# Tuning a nanobody interface against Pontibacter muconolactone delta-isomerase

The starting design was a 121-residue nanobody that sat with its CDR2 and CDR3 loops against the strands and neighboring helices of muconolactone delta-isomerase from Pontibacter. All structures and changes in binding described here came from computation, not experiment.

Target sequence: MLEYSMFERLPYRSQREALKKEGTLIARRQVNGYTILLYTLGHTFVEVWTGAEAEVVSTFKQTASAMAVLEPYADEIDIRQLISTLS

Starting nanobody: EVQLVESGGGLVQPGGSLRLSCAASGFTISEYLMSWVRQAPGKGLEWIGRIWVLGITNYNPSLKSLVTISRDNSKNTLYLQMNSLRAEDTATYYCATEPDTFDLDDDEEYWGQGTTVTVSS

This is the structural model for those sequences.
Amino acid sequence: MLEYSMFERLPYRSQREALKKEGTLIARRQVNGYTILLYTLGHTFVEVWTGAEAEVVSTFKQTASAMAVLEPYADEIDIRQLISTLS
Amino acid sequence: EVQLVESGGGLVQPGGSLRLSCAASGFTISEYLMSWVRQAPGKGLEWIGRIWVLGITNYNPSLKSLVTISRDNSKNTLYLQMNSLRAEDTATYYCATEPDTFDLDDDEEYWGQGTTVTVSS
């Protein structure tokens, strides 16, 4: 089990393995040919941006609200239901 | 050995209802993003909907009023409830895993063999 502060500092391969082992895929969206996967990992949110040539892991500030994290996914999933499920 | 087996298809009259089942073995269905897809004779694949790991569903807007996806984790089984069936709903229905697009060593997509639904008077 990894603490969130350690996760940010891991090399990409280790971040990937942590998400596969302990993460939960909760939403997905498309932006200009990129697929963005949203995971929970413990009490935090993690995005993975995937495109033709790169995969990039992105994290959120600890002060970001669940609504702010989830709002860009509203066209793809019922985010109010998702927030309620995560509570 | 991963396996998905659909069942519950058959002949049904217009306006009728039918529940399809997809029994999974070799993996835990609730840990994956699962979908239903159909293919009418002579047509391409049409996505019906999906159920997320946390149990939230979303649907093809054109089918949303007619279908409901659910699962029973104790039976490792996915369901598709279809109502108010019409002749155009005649198709082979498949359940499948949706691979995450995390382009890595395990992006396998598993499909069942399908179950055929015929809506005819």

Numbering runs sequentially along each chain and follows no antibody scheme. In CDR2, Trp52, Val53, Leu54 and Ile56 covered a largely nonpolar target surface formed by the Thr24 to Arg28 strand and residues between Ile77 and Leu86. In CDR3, Glu98 made a salt bridge with target Arg28, Asp100 hydrogen-bonded to target Tyr39, and Phe102 lay among helix and strand residues.

Each step was compared with the parent sequence, meaning the best design up to that point.

## Step 1: I56W/D105A

Binder Ile56 rested against target Ile77, Gln81 and Leu82, while Asp105 only grazed target Arg16 and Lys20. Predicted binding was reduced, and the pair was dropped. The variant had no reliable pose. Tryptophan may have been too bulky for the isoleucine's place, but its effect could not be separated from that of D105A.

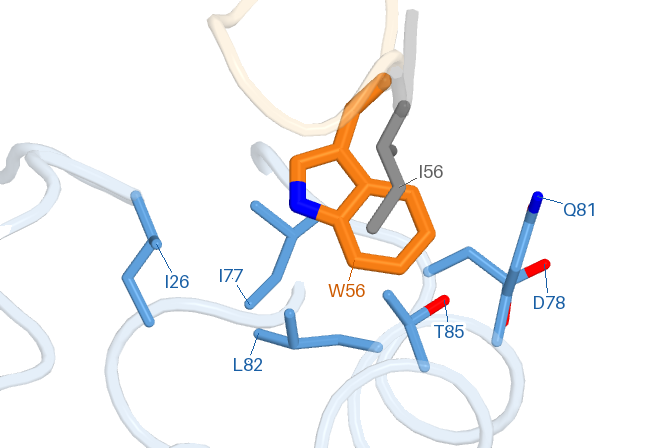
I56W near target Ile77, Gln81 and Leu82, with the old side chain gray, the new one orange and target residues blue. Each close-up shows one of several predicted models, with close polar atoms joined by dashes; the description keeps to bonds found in a majority of the models.

## Step 2: T101A

Thr101 in CDR3 made light contact with target Thr35, Leu37, Thr50 and Glu55. Alanine left predicted binding essentially unchanged, so the parent sequence stayed. The new residue kept only a faint contact with target Thr50, suggesting that the threonine's hydroxyl and methyl groups contributed little in this version of the loop.

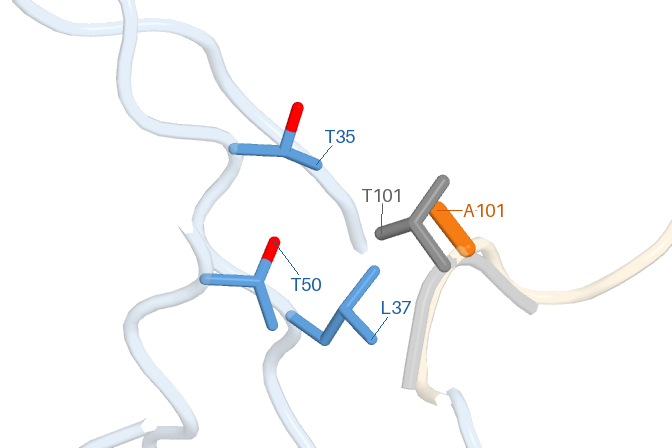
T101A beside target Thr35, Leu37 and Thr50.

## Step 3: W52F

Binder Trp52 lay across target Leu25, Ile26, Ala27 and Arg28 and also reached Ile77. Phenylalanine was strongly disfavored by the calculation and was not kept. No dependable pose emerged. The smaller ring probably could not cover both the strand and the Ile77 loop as the indole had.

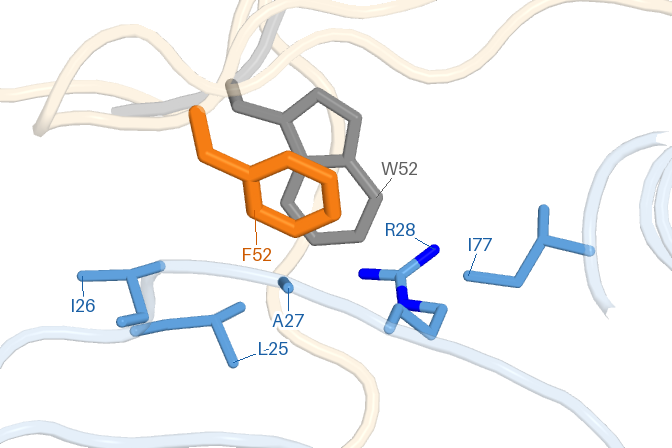
W52F with target Leu25 through Arg28 and Ile77.

## Step 4: L33E/P99Y

Leu33 in CDR1 brushed target Leu25 and Arg28, and Pro99 in CDR3 lightly touched the same arginine. The double mutant was far inferior by the score and was discarded. It could not be placed with confidence. A charge beside target Leu25 could have been costly, as could losing the proline's restraint on CDR3.

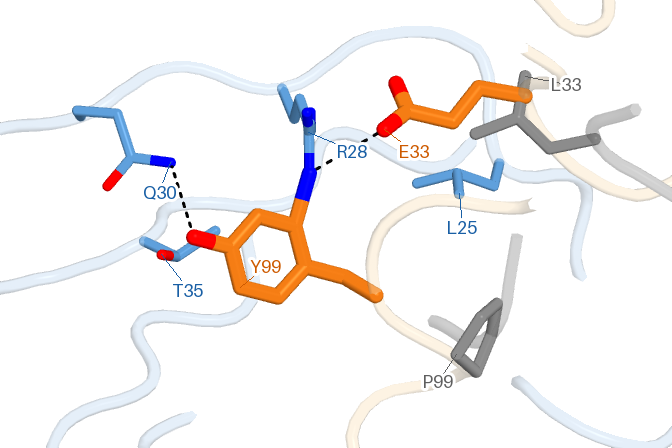
L33E/P99Y near target Leu25, Arg28, Gln30 and Thr35.

## Step 5: R50I/F102D

Binder Arg50 sat close to another positive charge, target Arg28. Binder Phe102 contacted target Tyr12, Arg16, Leu19, Tyr39, Val48 and Glu55. The modelled interaction got much weaker, and neither mutation was retained. There was no trustworthy pose to inspect. Aspartate may have been poorly solvated in that partly nonpolar site, or the arginine may have mattered despite its charge.

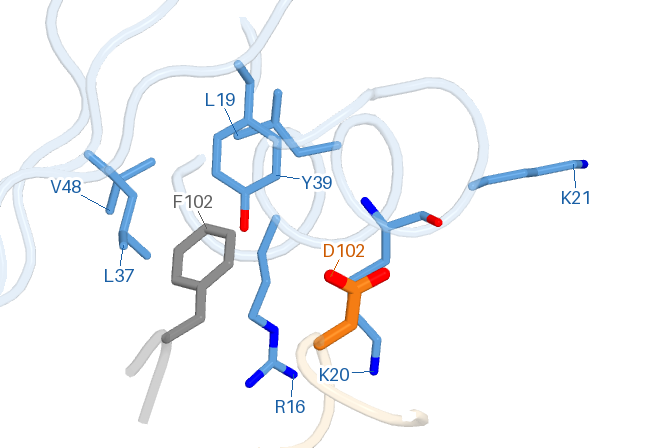
F102D, with the variant laid onto the parent's pose, near target Arg16, Leu19, Tyr39 and Val48.

## Step 6: L33F

This mutation changed only binder Leu33, with its marginal contacts to target Leu25 and Arg28. It was expected to hurt badly, and leucine stayed. The complex had no convincing pose. Such light contacts did not explain so large a loss, although there may have been too little room for a rigid ring.

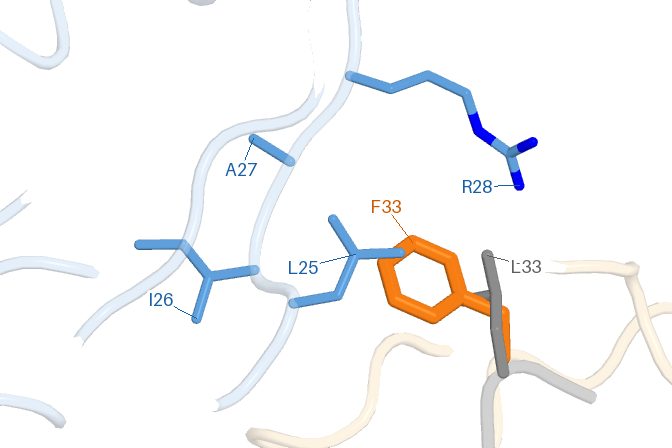
L33F beside target Leu25 through Arg28.

## Step 7: R50Y

Tyrosine replaced binder Arg50, removing the like charge near target Arg28. Predicted binding fell sharply, so arginine was retained. The model gave no reliable placement, and the parent's contacts did not account for the loss. Arg50 may have supported the binder's own loops, which would make an apparent charge repulsion a poor guide to its value.

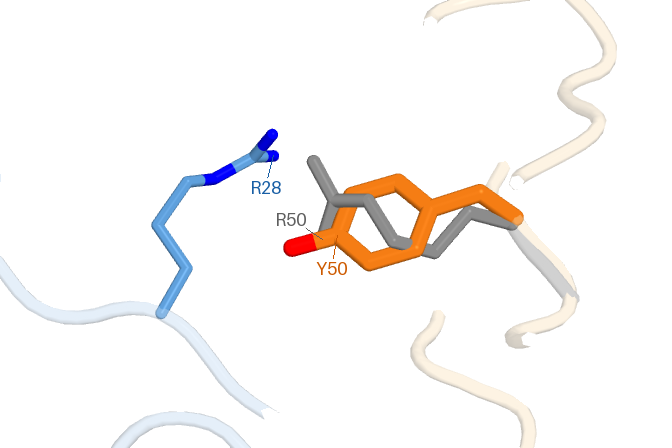
R50Y near target Arg28, with the variant laid onto the parent's pose.

## Step 8: L33I/W52D

Binder Leu33 skimmed target Leu25 and Arg28, while Trp52 spanned that strand and target Ile77. The calculation heavily disfavored the pair, which was set aside. No firm pose was found. Trading a broad aromatic surface for a small charged group was the likelier cause, and the effect of isoleucine alone remained unknown.

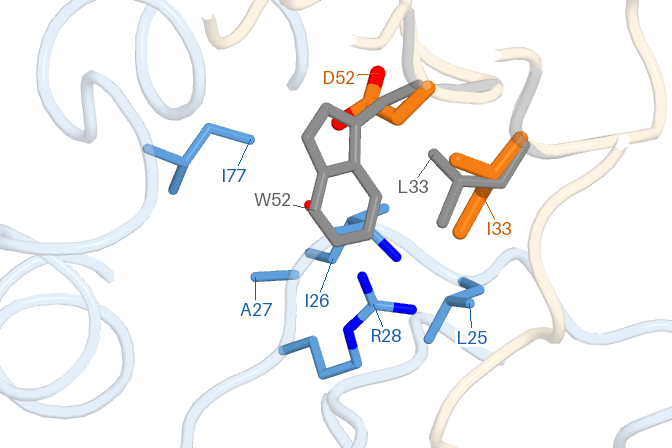
L33I/W52D, with the variant laid onto the parent's pose, beside target Leu25 through Arg28 and Ile77.

## Step 9: L33Y

Binder Leu33, at the fringe of target Leu25 and Arg28, became tyrosine. The variant was much inferior by the score and went no further. As with phenylalanine, its placement was uncertain. Together, the two single mutants suggested that this position had little tolerance for an aromatic ring, with or without a hydroxyl.

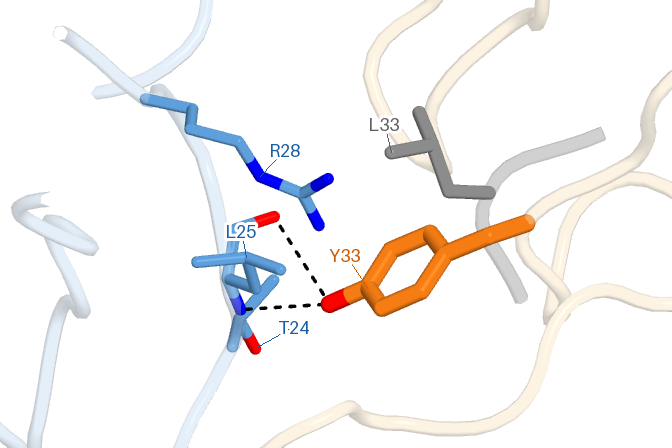
L33Y near target Thr24, Leu25 and Arg28.

## Step 10: W52Y/E108P

Binder Trp52 covered target Leu25 through Arg28 and Ile77, whereas Glu108 in CDR3 had no consistent target contact. Predicted binding was greatly reduced, and the parent sequence stood. The variant lacked a dependable pose. A smaller ring at position 52 fitted the W52F result as an explanation, though proline could also have distorted CDR3.

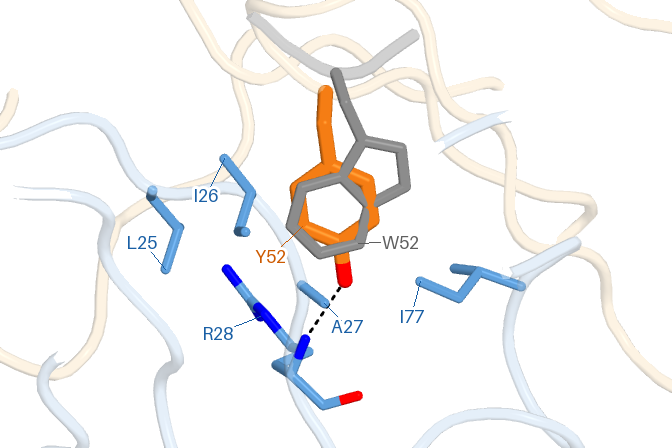
W52Y against target Leu25 through Arg28 and Ile77.

## Step 11: N58K/E98K

Binder Asn58 hydrogen-bonded to the backbone of target Glu76, and binder Glu98 formed the salt bridge with target Arg28. The two lysines were expected to hurt severely and were rejected. No reliable complex was obtained. E98K would turn an attraction into a repulsion, making it a plausible cause, but N58K could have contributed.

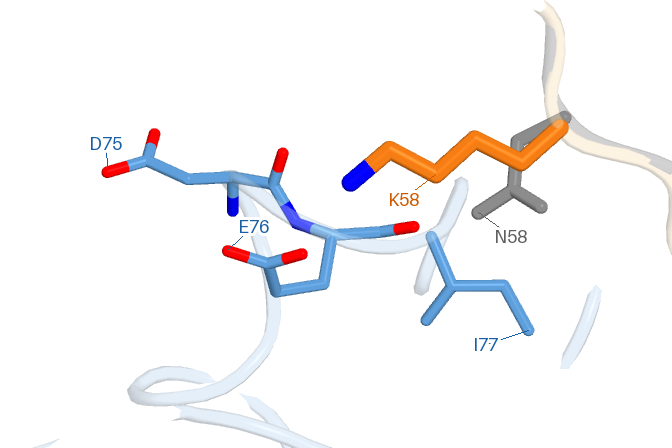
N58K, with the variant laid onto the parent's pose, near target Asp75, Glu76 and Ile77.

## Step 12: F102P/D105Y

Binder Phe102 sat among target Tyr12, Arg16, Leu19, Tyr39, Val48 and Glu55, and Asp105 just reached target Arg16 and Lys20. Predicted binding improved, and this variant became the parent sequence.

Pro102 now lay against target Arg28, while Tyr105 had no persistent target contact. Nearby, binder Asp100 gained contact with target Leu25, and binder Thr101 settled against target Leu37 and Thr50. Proline may have reshaped CDR3 so that its neighbors fitted the strands more closely, although neither mutation was tested alone. The phenylalanine's extensive contacts were evidently replaceable.

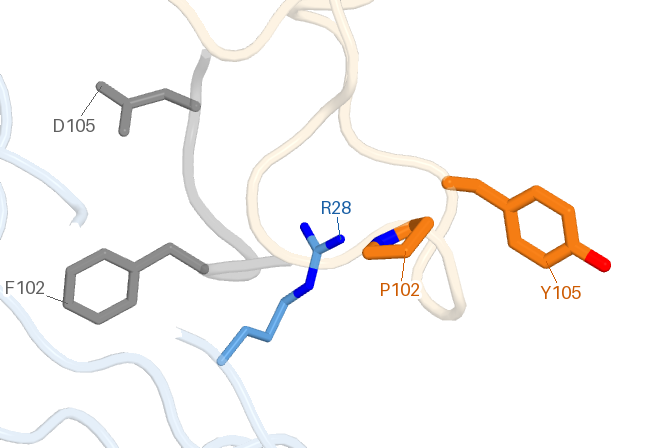
F102P/D105Y and target Arg28, with the old binder laid onto the new pose.

## Step 13: T101S

In the new parent sequence, binder Thr101 rested on target Leu37 and Thr50. With serine the modelled interaction got stronger, and the mutation was carried forward.

Ser101 kept both contacts, added target Thr35 and hydrogen-bonded to target Thr50. Binder Asp103 also gained contact with target Gly51. Removing the methyl group probably let the hydroxyl find a better position. The neutral alanine result in step 2 came before the loop changed, so it was not a direct comparison.

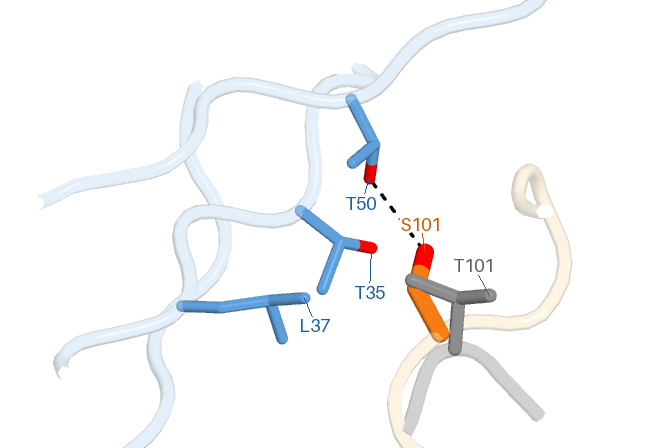
T101S beside target Thr35, Leu37 and Thr50.

## Step 14: I56L/D100Y

Binder Ile56 contacted target Ile77, Gln81 and Leu82. Binder Asp100 lay against target Leu25 and Leu37, with a backbone hydrogen bond to Arg28 and a hydrogen bond to Tyr39. The pair was strongly disfavored by the calculation and was dropped. Its pose was unresolved. Tyrosine may have crowded the close fit at position 100, though the altered branching at 56 could also have mattered.

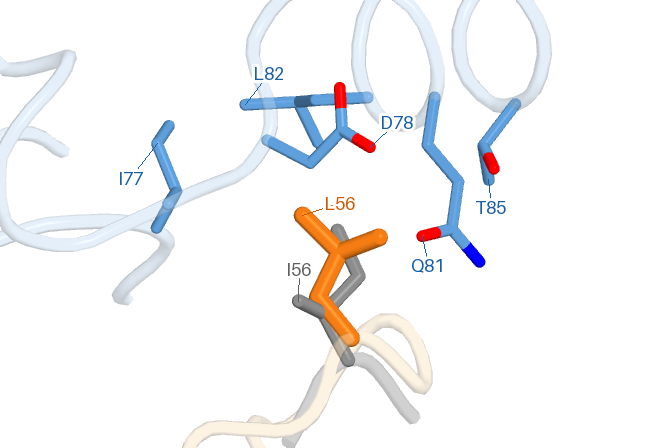
I56L near target Ile77, Gln81, Leu82 and Thr85.

## Step 15: W52F

This mutation was now made alongside the revised CDR3, with binder Trp52 still on target Leu25 through Arg28 and Ile77. Predicted binding again dropped steeply, and tryptophan stayed. No credible pose resulted. The same outcome in two backgrounds suggested that the new CDR3 contacts could not stand in for the indole.

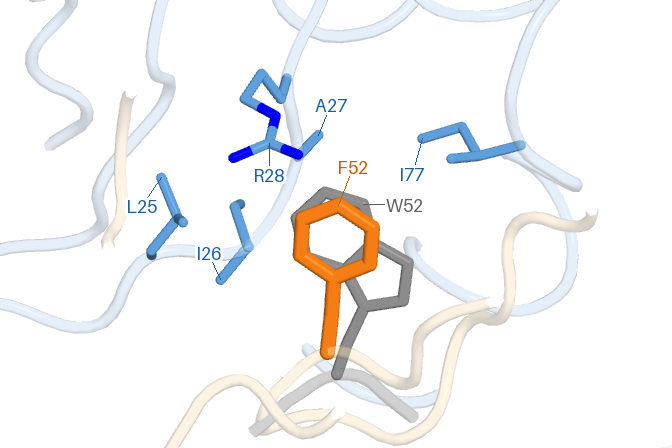
W52F beside target Leu25 through Arg28 and Ile77.

## Step 16: W52Y/D100E

Binder Trp52 bridged the target's Leu25 to Arg28 strand and Ile77, while binder Asp100 engaged target Leu25, Arg28, Leu37 and Tyr39. The variant was far inferior by the score and was not adopted.

Tyr52 kept target Leu25, Ile26 and Ala27 and hydrogen-bonded to Glu76, but lost Arg28 and Ile77. Glu100 preserved both hydrogen bonds and the contact with target Leu25, while leaning on Tyr39 instead of Leu37. The added hydrogen bond apparently did not make up for lost packing, though either mutation could have been responsible.

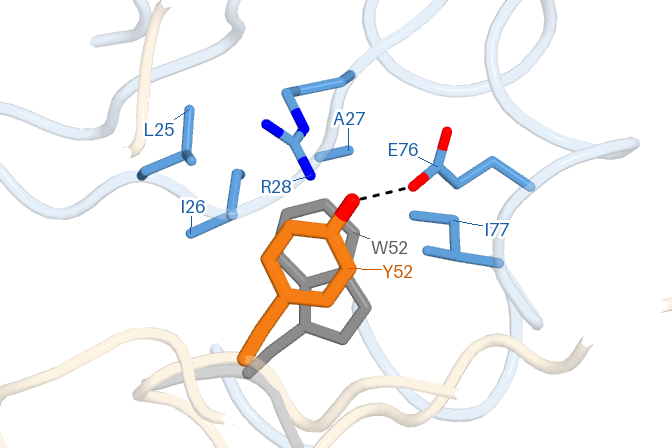
W52Y with target Leu25 through Arg28, Glu76 and Ile77.

## Step 17: I56W/D103Y

Binder Ile56 sat against target Ile77, Gln81 and Leu82, and binder Asp103 against target Thr50 and Gly51. The modelled interaction became much weaker, leaving the parent sequence in place.

Trp56 touched target Ile26, Glu76 and Ile77 but no longer Gln81 or Leu82, and Tyr103 added target Thr35 and Ala52. Meanwhile, binder Trp52, Asp100 and Ser101 lost their contacts with target Ile77, Leu37 and Thr35, respectively. One or both large rings may have made room for themselves at their neighbors' expense.

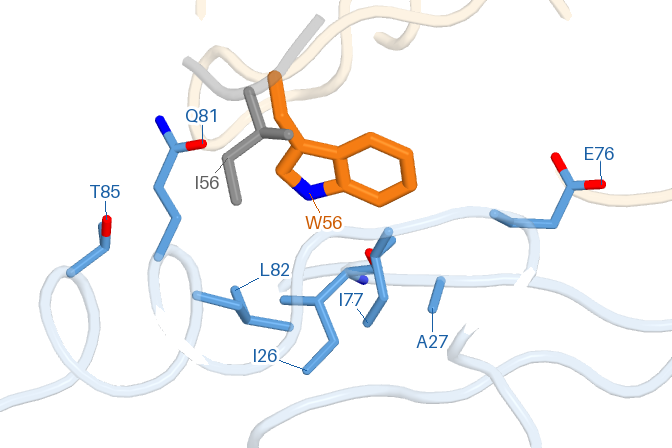
I56W among target Ile26, Glu76, Ile77, Gln81 and Leu82.

## Step 18: V53I/N58T

In CDR2, Val53 rested on target Thr24, and Asn58 hydrogen-bonded to the backbone of target Glu76. The calculation favored the pair, and both mutations were kept.

Thr58 preserved that hydrogen bond, while Ile53 only brushed target Thr24 and Leu25. Binder Leu33 gained firm contact with target Leu25 as Trp52 lost it, and binder Asp100 gave up its hydrogen bond to target Tyr39. The binder may have shifted a little, but these mixed changes did not clearly explain the gain or assign it to either mutation.

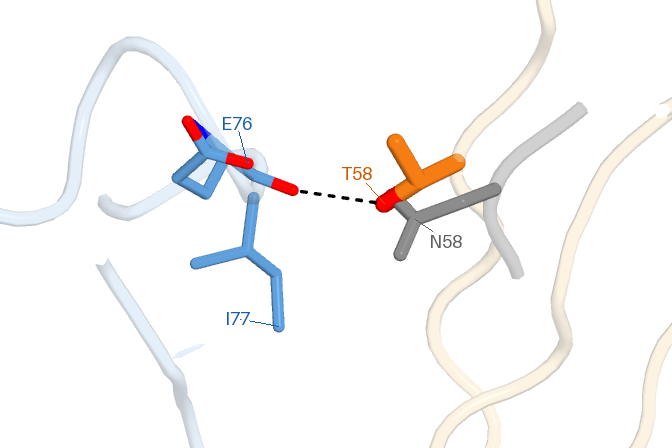
N58T beside target Glu76 and Ile77.

## The best design and what the target wants

The best design came from step 18 and carried V53I/N58T/T101S/F102P/D105Y. It was far superior to the start by the score, and its interface was predicted with confidence.

Final nanobody: EVQLVESGGGLVQPGGSLRLSCAASGFTISEYLMSWVRQAPGKGLEWIGRIWILGITTYNPSLKSLVTISRDNSKNTLYLQMNSLRAEDTATYYCATEPDSPDLYDDEEYWGQGTTVTVSS

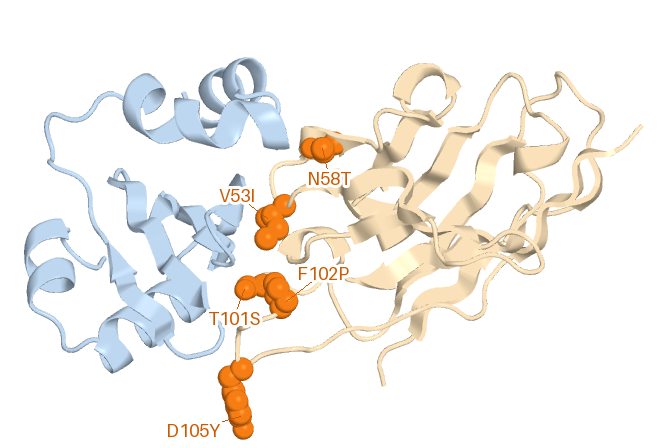
The whole final complex, with the target pale blue, the binder pale orange and side chains that differ from the start as orange spheres.

In CDR2, the predictions favored a well-fitted hydrophobic face: Trp52 over target Ile26 through Arg28 and Ile77, Leu54 against target Thr24, Ile26, Thr85 and Leu86, and Ile56 against target Ile77, Gln81 and Leu82. Tryptophan had the clearest support, while Leu54 was never varied. A small polar residue at binder position 58 reached the backbone of target Glu76, and Leu33 in CDR1 supplied an aliphatic partner for target Leu25.

In CDR3, they favored compact residues close to the strands. Target Arg28 received a salt bridge from binder Glu98 and backbone hydrogen bonds from Pro99 and Asp100. Binder Ser101 offered a small hydroxyl to target Thr50 in a loop containing Pro102. Beyond it, binder Asp103 met target Gly51, and binder Leu104 met target Thr50 and Glu55.

The predictions for single mutations argued against phenylalanine at binder position 52, phenylalanine or tyrosine at 33, and tyrosine in place of Arg50. Paired mutations gave less direct warnings against tryptophan at 56, charge reversal at 98, and tyrosine at 99, 100 or 103. Overall, the calculations favored keeping the indole at 52 and surrounding it with modestly sized side chains that left one another's contacts intact.